Q: How does a binder fit a helical surface where oily side chains, which favor burial, lie beside arginines and glutamines, which favor water or polar partners? That is the problem at this site on a SpoIIAA-like protein from Pontibacter.

The target sequence is: MVYFQTDYLLLEYHAASHVLLSQWYGKCSSLQYRQALIRLIRLARELGAPYTITDSRLLSPLDPDDLAWTRDVYVQAFSQLPLKRFASLNPFDPAASRQIQQVFASRPHPLPFETREFDDLTSAYDWLTSEE

The starting minibinder, 86 residues long, is: MTPADRRRAVAHRGAIAGILQTFREYMVDFARQRREQIEDGESDEAVEAVDRERREVVKDWAVFLRLEKRNYRQFLAEVRRREAAQ

Modelled complex:
């Protein structure tokens, strides 16, 4: 089921596999960016989604203020989601990739759920839905 | 309170303030959008669609703000426990 679809984000829940998928494209305004992430938090909680994929392969670099907001505000809320597994596909853009790595590396503690990086959606899905 | 505790307290308050500021900005943008809809003579259906999205945004921010306030309360309780044990 598609919950949010714009030029910069597809947010979709795959009920059969219990996967919440976010796919990011290019760049949007700071308001659009922050609102979309906060929508994701609410949806993940309402759906009780145990598995998430963040597909950032086509994400453009964030403005410095949005990077700081993601690091200091968003990731704390994301870490409190009742997830079992989180799969991430890193940006192709090297600057965007470094930003995403910095967001998670700057945490004082690792995320409280299993987290892995992948190069493609198929591998991410296979890992998330493997019963082991 | 240690210097590290003070930095964490500032970060928590900054997070809450940032959430509120971004929400206010979003509400200003909705007000502008509604004004433009009225000026352009948009249909009742188009106006209701924007109002429906605004209501969803309010729900999103209410949940997010509640989570961040809970985090701050938990942090303060942690500091109090540590100081009481000194």
């Amino acid at each position: 089921m598609v919950y949010f679809q714009t030029d910069y984000l597809l947010l979709e829940y795959h009920a059969a596999s219990h996967v919440l998928l976010s796919q990011w494209y290019g760049k949007c305004s700071s308001l659009q960016y922050r609102q979309a992430l906060i929508r994701l938090i609410r949806l993940a909680r309402e759906l009780g989604a145990p598995y998430t994929i963040t597909d950032s392969r086509l994400l453009s670099p964030l403005d410095p203020d949005d990077l700081a907001w993601t690091r200091d505000v968003y990731v704390q809320a994301f870490s409190q989601l009742p997830l079992k597994r989180f799969a991430s596909l890193n940006p192709f853009d090297p600057a965007a990739s470094r930003q995403i790595q910095q967001v998670f590396a700057s945490r004082p503690h690792p995320l409280p759920f299993e987290t892995r990086e992948f190069d493609d959606l198929t591998s991410a899905y296979d890992w998330l839905t493997s019963e082991e | 309170m240690t210097p590290a505790d003070r930095r964490r307290a500032v970060a928590h308050r900054g997070a809450i303030a940032g959430i509120l500021q971004t929400f206010r900005e979003y509400m200003v943008d909705f007000a502008r959008q509604r004004r433009e809809q009225i000026e352009d003579g948009e249909s009742d259906e188009a106006v209701e669609a924007v109002d429906r999205e605004r209501r969803e945004v309010v729900k999103d921010w209410a949940v997010f703000l509640r989570l961040e306030k809970r985090n701050y309360r938990q942090f303060l309780a942690e500091v109090r426990r540590r100081e009481a044990a000194q």

A: Each substitution in the binder probes that problem and is compared with the parent, meaning the best design so far. All structures and binding effects here are computed, not measured, and may be mistaken.

Q: True or false: the p.Phe64Thr variant is predicted to bind less tightly than the parent.

A: True, far less tightly. In the parent, Phe64 reaches from the binder's second helix into a hydrophobic patch formed by target Ile38, Trp69, Val73, Tyr74 and Ala77. The variant yields no reliable model of the complex, but small, partly polar threonine probably cannot cover that surface.

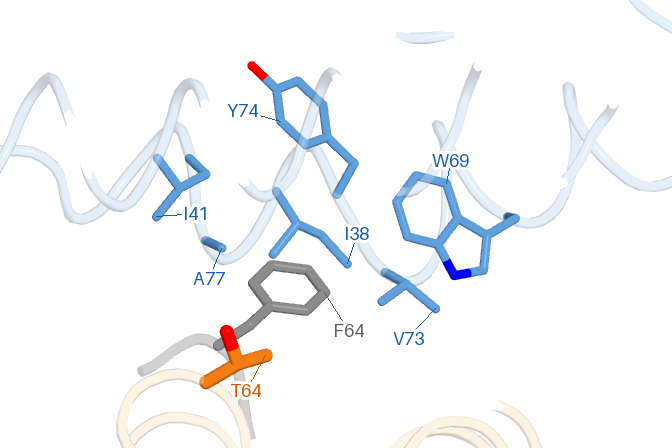
The p.Phe64Thr variant is overlaid on the parent's pose, with the old side chain gray, the new one orange, and target Ile38, Ile41, Trp69, Val73, Tyr74 and Ala77 blue. Each close-up shows one of several predicted models, with close polar atoms joined by dashes; the text counts only contacts that most of the models share.

Q: Does p.Glu56Gln cost us anything in binding?

A: Yes, predicted binding weakens. Glu56, on the binder's second helix, forms a salt bridge with target Arg42. Glutamine has nearly the same shape but no charge, so the missing attraction is the likely cause, although the variant's placement is uncertain.

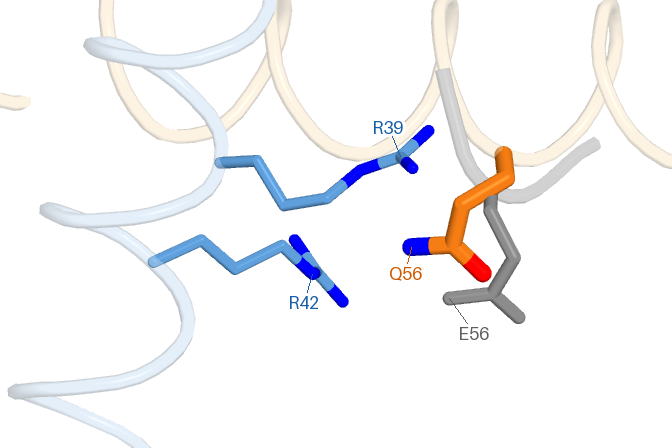
The p.Glu56Gln substitution is shown with target Arg39 and Arg42.

Q: What happens to binding if we go with p.Glu53Gly?

A: It is predicted to get much weaker. Binder Glu53 pairs with target Arg39, and glycine has no side chain to continue that salt bridge. Its flexibility may also loosen the second helix. With no dependable structure, these effects cannot be separated.

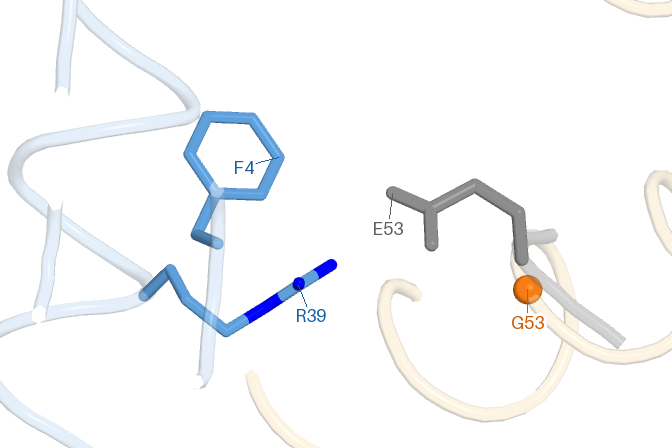
The p.Glu53Gly variant is laid onto the parent's pose near target Phe4 and Arg39.

Q: True or false: p.Asn71Leu loosens the binder's hold on the target.

A: True, and the predicted loss is large. Asn71, farther along the binder's second helix, rests against target Gln76 and hydrogen-bonds to Gln80. Leucine is similar in size, but its side chain cannot make that bond, which may be why no convincing complex emerges.

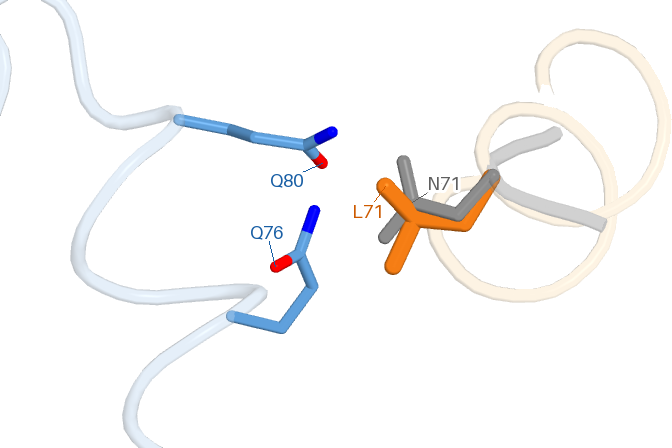
The p.Asn71Leu variant is overlaid on the parent's pose beside target Gln76 and Gln80.

Q: Is there a binding cost to p.Phe64Glu?

A: Yes, a heavy predicted cost, and the binding geometry is unresolved. Glutamate would bring a charge into the hydrophobic patch that the binder's phenylalanine covers. Together with the threonine result, this suggests that the position needs nonpolar bulk.

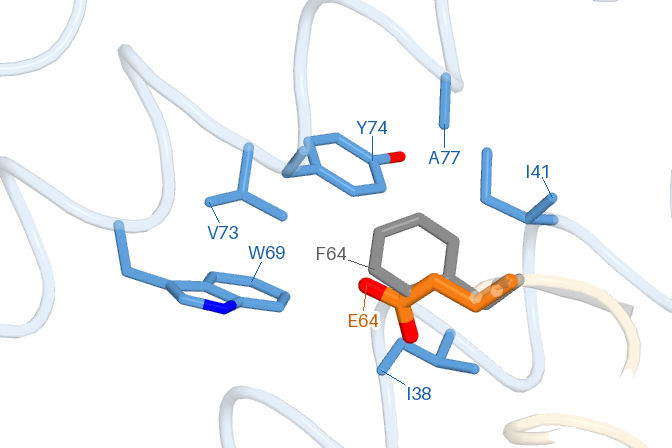
The p.Phe64Glu variant is placed on the parent's pose among target Ile38, Trp69, Val73, Tyr74 and Ala77.

Q: What does p.Asp60Tyr do to binding?

A: Modelled binding drops sharply. Asp60, midway along the binder's second helix, forms salt bridges with target Arg39 and Arg42, hydrogen-bonds to Gln35 and touches Ile38. Tyrosine removes the charge and adds a large ring. Either could matter, since the variant cannot be placed with confidence.

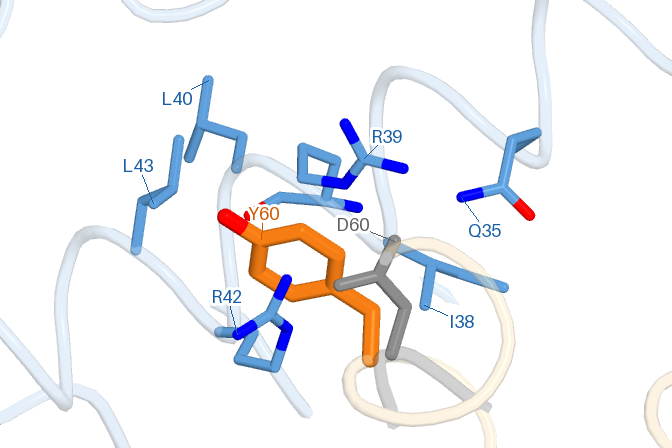
The p.Asp60Tyr variant is overlaid on the parent's pose with target Gln35, Ile38, Arg39 and Arg42.

Q: True or false: p.Ala15Leu binds less tightly than the parent.

A: True, according to the prediction. Ala15, on the binder's first helix, only grazes target Val73. Leucine might seem a way to enlarge that contact, but the variant has no trustworthy pose. Crowding is possible, though the contacts do not establish it.

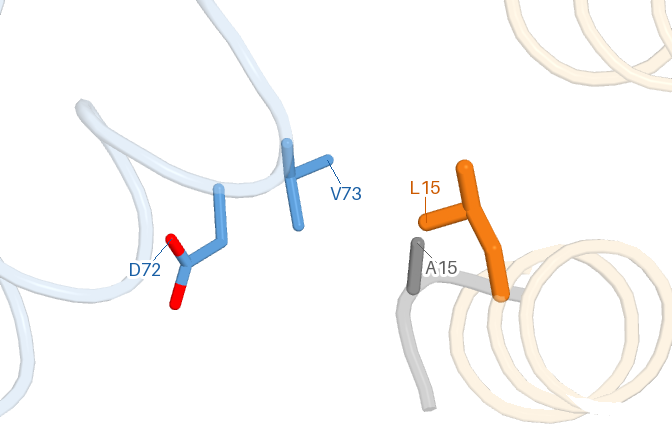
The p.Ala15Leu substitution appears beside target Asp72 and Val73.

Q: Do we give up any binding with p.Asp60Trp?

A: Yes, a great deal is predicted to go. Tryptophan cannot replace the binder aspartate's salt bridges to target Arg39 and Arg42, and its double ring may be hard to accommodate. Where it would settle remains unclear.

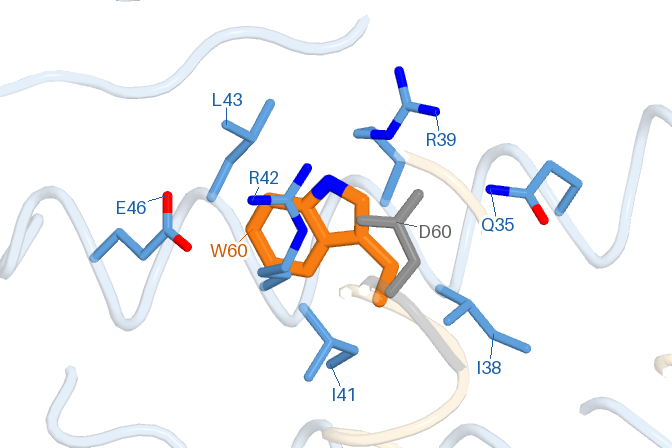
The p.Asp60Trp variant is laid onto the parent's pose near target Gln35, Ile38, Arg39 and Arg42.

Q: What happens if we choose p.Asp60Asn?

A: Computed binding gets far weaker, with no well-defined complex. This comparison is more telling, because asparagine keeps aspartate's size and can still form hydrogen bonds. The loss therefore points to the negative charge facing the target's arginines.

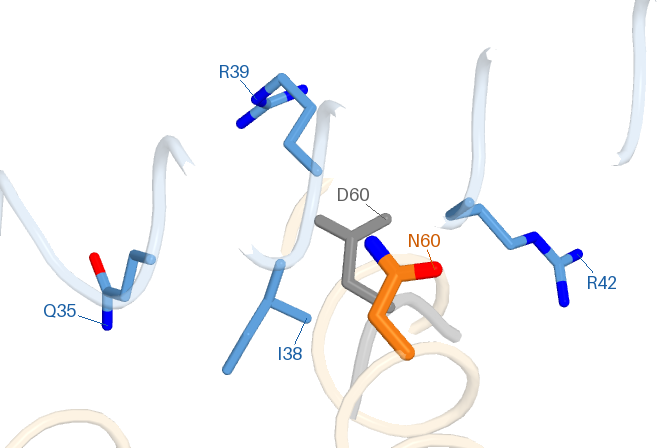
The p.Asp60Asn substitution is shown with target Gln35, Ile38, Arg39 and Arg42.

Q: True or false: p.Asp60His weakens binding relative to the parent.

A: True, it is predicted to bind less tightly. Histidine is mostly neutral and presumably cannot sustain aspartate's salt bridges either. The pose is uncertain, and the contacts do not explain why this loss is milder than with asparagine.

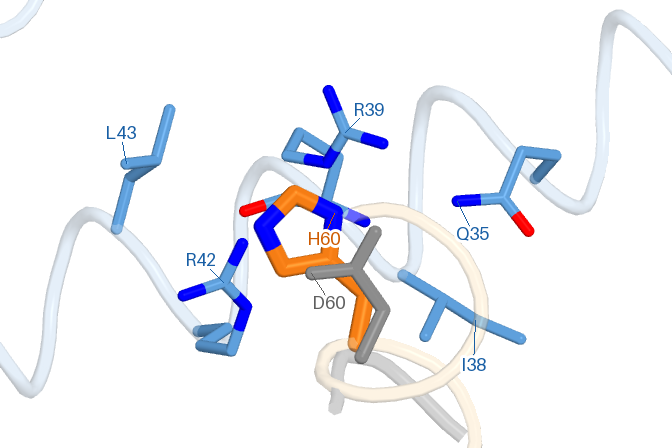
The p.Asp60His variant is placed on the parent's pose beside target Gln35, Ile38, Arg39 and Arg42.

Q: Does p.Tyr26Ser cost us any binding?

A: No, predicted binding improves, and this variant becomes the parent. Tyr26, on the binder's first helix, lies against target Leu31 and Gln35. Serine instead hydrogen-bonds to Gln35, while binder Asp29 takes up contact with Leu31. Binder Asp60 and Trp61 lose their own hydrogen bonds to Gln35, so this is a trade. The smaller side chain may let the helix settle more comfortably.

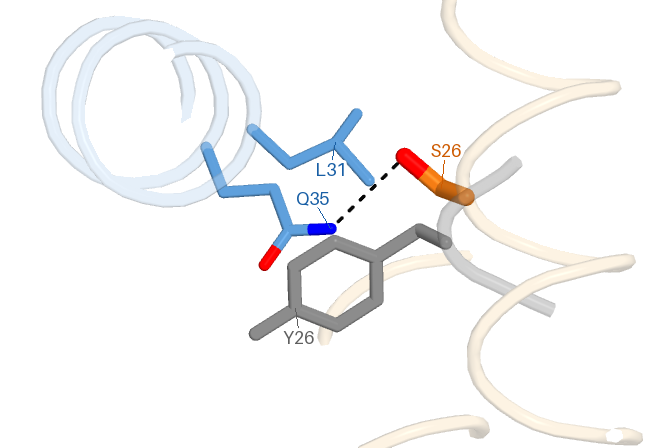
The p.Tyr26Ser substitution appears with target Leu31 and Gln35.

Q: What happens to binding if we add p.Glu68Leu?

A: It improves greatly in the prediction, so Leu68 joins Ser26 in the parent. Glu68, on the binder's second helix, hydrogen-bonds to the backbone of target Ala77. Leucine exchanges that bond for packing against target Val73 and Gln76, plausibly extending the hydrophobic contact without the cost of burying a charge. Elsewhere, binder Ile19 reaches target Trp69, and target Gln35 regains its hydrogen bonds with binder Asp60 and Trp61 while losing the one with Ser26.

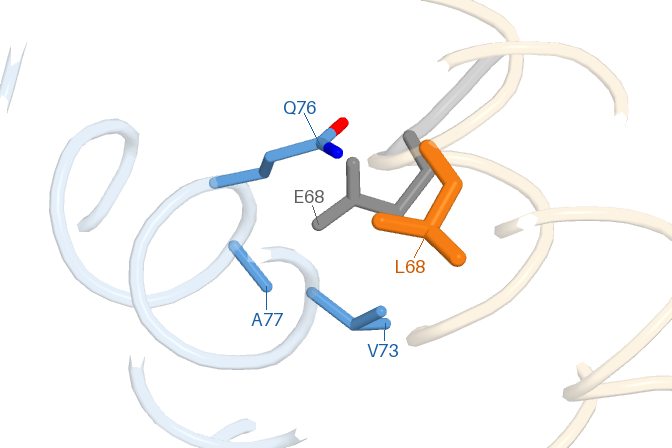
The p.Glu68Leu substitution is shown against target Val73, Gln76 and Ala77.

Q: True or false: p.Gln21Ala binds less tightly than this parent.

A: False; predicted binding is roughly equal. Neither glutamine nor alanine at this position on the binder's first helix keeps a consistent contact with the target, so there is probably little to gain or lose. The parent retains Gln21.

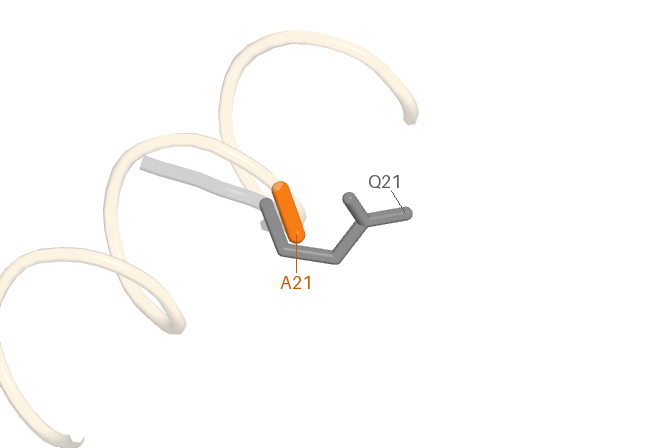
The p.Gln21Ala substitution is shown with no target residue near enough to draw.

Q: Does p.Leu68Pro carry a binding penalty?

A: Yes, a severe one is predicted. Binder Leu68 sits against target Val73 and Gln76. Proline offers less reach and lacks the backbone amide hydrogen that a helix uses, so it may disturb both the packing and the second helix itself. No reliable structure confirms that.

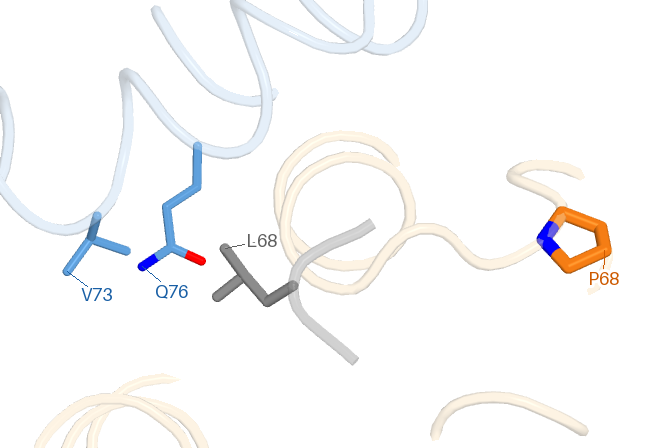
The p.Leu68Pro variant is overlaid on the parent's pose near target Val73 and Gln76.

Q: How does binding respond to p.Val63Lys?

A: It is expected to fall steeply. Val63, on the binder's second helix, leans against target Arg42. Lysine would put a positive charge beside that arginine and near target Arg45. Repulsion is a reasonable inference, although the variant's arrangement is unresolved.

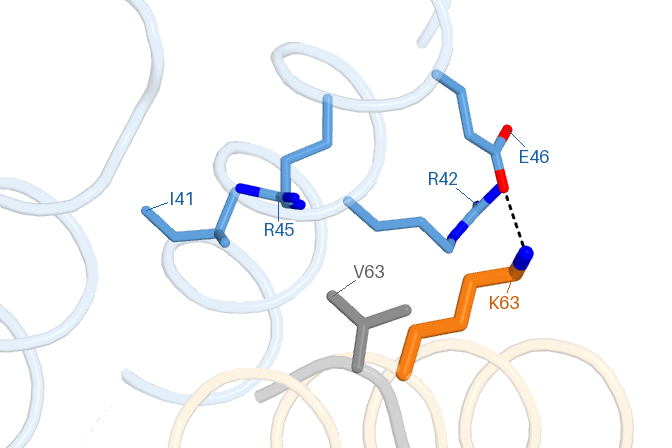
The p.Val63Lys substitution appears among target Ile41, Arg42, Arg45 and Glu46.

Q: True or false: p.Asp60Phe holds the target less tightly than the parent does.

A: True, far less tightly in the prediction, and without a credible pose. Phenylalanine supplies neither the salt bridges to target Arg39 and Arg42 nor the hydrogen bond to Gln35. The gains elsewhere in the binder apparently do not make its aspartate dispensable.

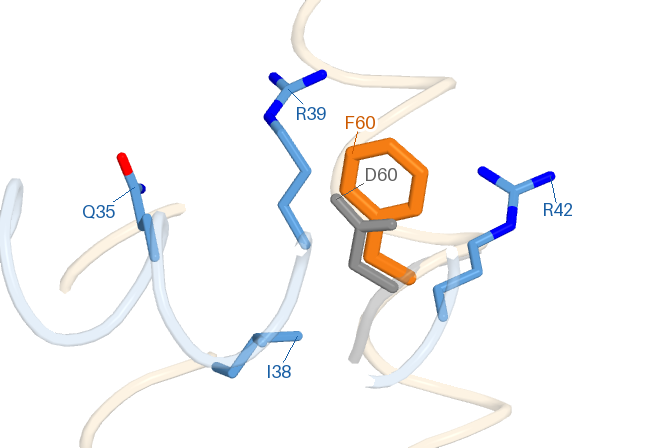
The p.Asp60Phe substitution is shown beside target Gln35, Ile38, Arg39 and Arg42.

Q: Do we lose anything with p.Lys59Trp?

A: Yes, modelled binding declines, so the parent stays. Both lysine and tryptophan contact target Arg42 from the binder's second helix. Binder Arg70 gains a hydrogen bond to target Gln80, while binder Leu67 loses touch with target Ala77. The ring may shift the helix, but these contacts do not clearly explain the loss.

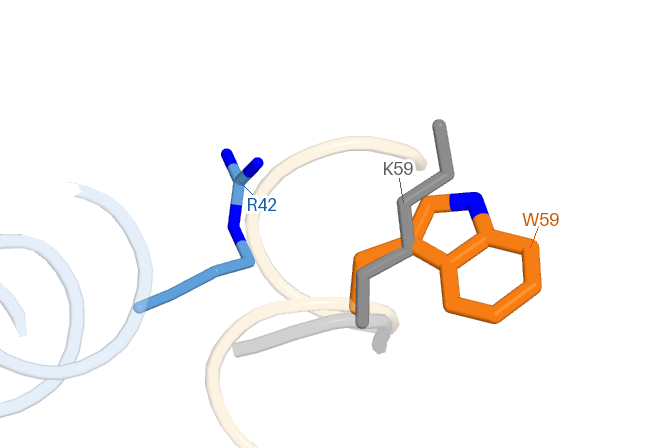
The p.Lys59Trp substitution appears next to target Arg42.

Q: What happens to binding if we go with p.Val57Phe?

A: It is predicted to improve, and the substitution is kept. Val57, on the binder's second helix, touches target Gln35; phenylalanine also reaches Ile38, probably covering more nonpolar surface. The first helix adjusts too: binder Ala11 gains a backbone hydrogen bond to target Gln76, binder Thr22 meets target Arg34, and binder Ile19 exchanges target Trp69 for Ile38. Binder Ala15 leaves target Val73, and binder Asp60 loses its hydrogen bond to Gln35.

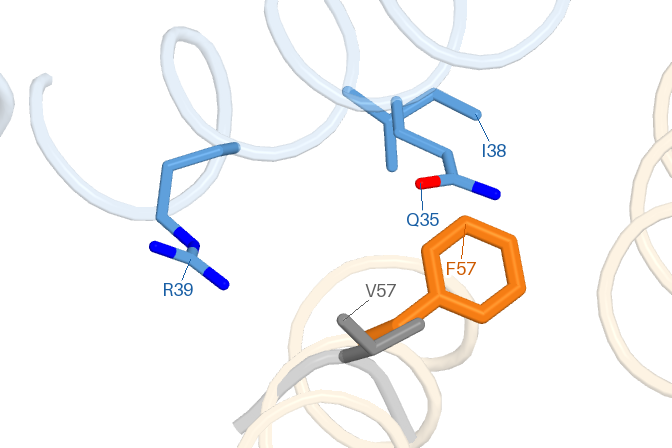
The p.Val57Phe substitution is shown with target Gln35, Ile38 and Arg39.

Q: Which design ranks highest overall?

A: The one carrying p.Tyr26Ser/p.Val57Phe/p.Glu68Leu, which is predicted to bind far better than the starting design.

Its sequence is: MTPADRRRAVAHRGAIAGILQTFRESMVDFARQRREQIEDGESDEAVEAVDRERREFVKDWAVFLRLLKRNYRQFLAEVRRREAAQ

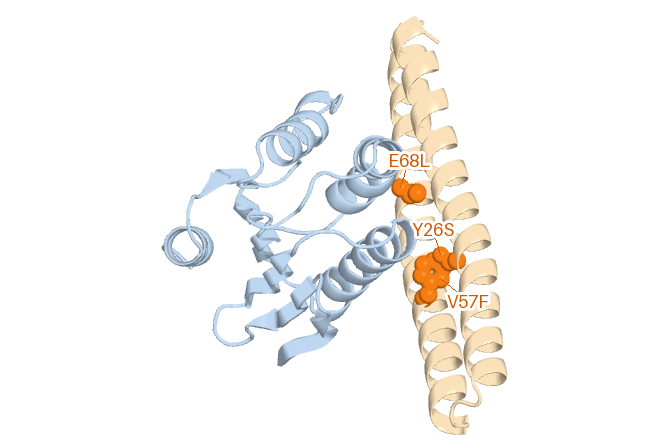
The whole final complex shows the target in pale blue and the binder in pale orange, with side chains that differ from the start as orange spheres.

Q: What does this target want from a binder?

A: The predictions favor a hydrophobic center bordered by matching charges and polar groups. Binder Phe64 covers the patch around target Ile38, Val73 and Tyr74, supported by Ile19, an aromatic ring at position 57 and leucine at 68. Binder Asp60 and Glu56 supply negative charge for target Arg39 and Arg42, and every replacement tried at 60 ranks lower. Glutamate is also favored over glycine at binder position 53, although its salt bridge is absent from the final model.

At the edges, the predictions favor small hydrogen-bonding side chains: binder Ser26 for target Gln35, and binder Asn71 for target Gln76 and Gln80. In the binder, they argue against neutralizing those acids, putting polar residues at 64, or placing lysine at 63, proline at 68 or leucine at 71. Extra bulk is favored selectively, helping at 57, where it reaches nonpolar surface, but lowering predicted binding as leucine at 15 or tryptophan at 59.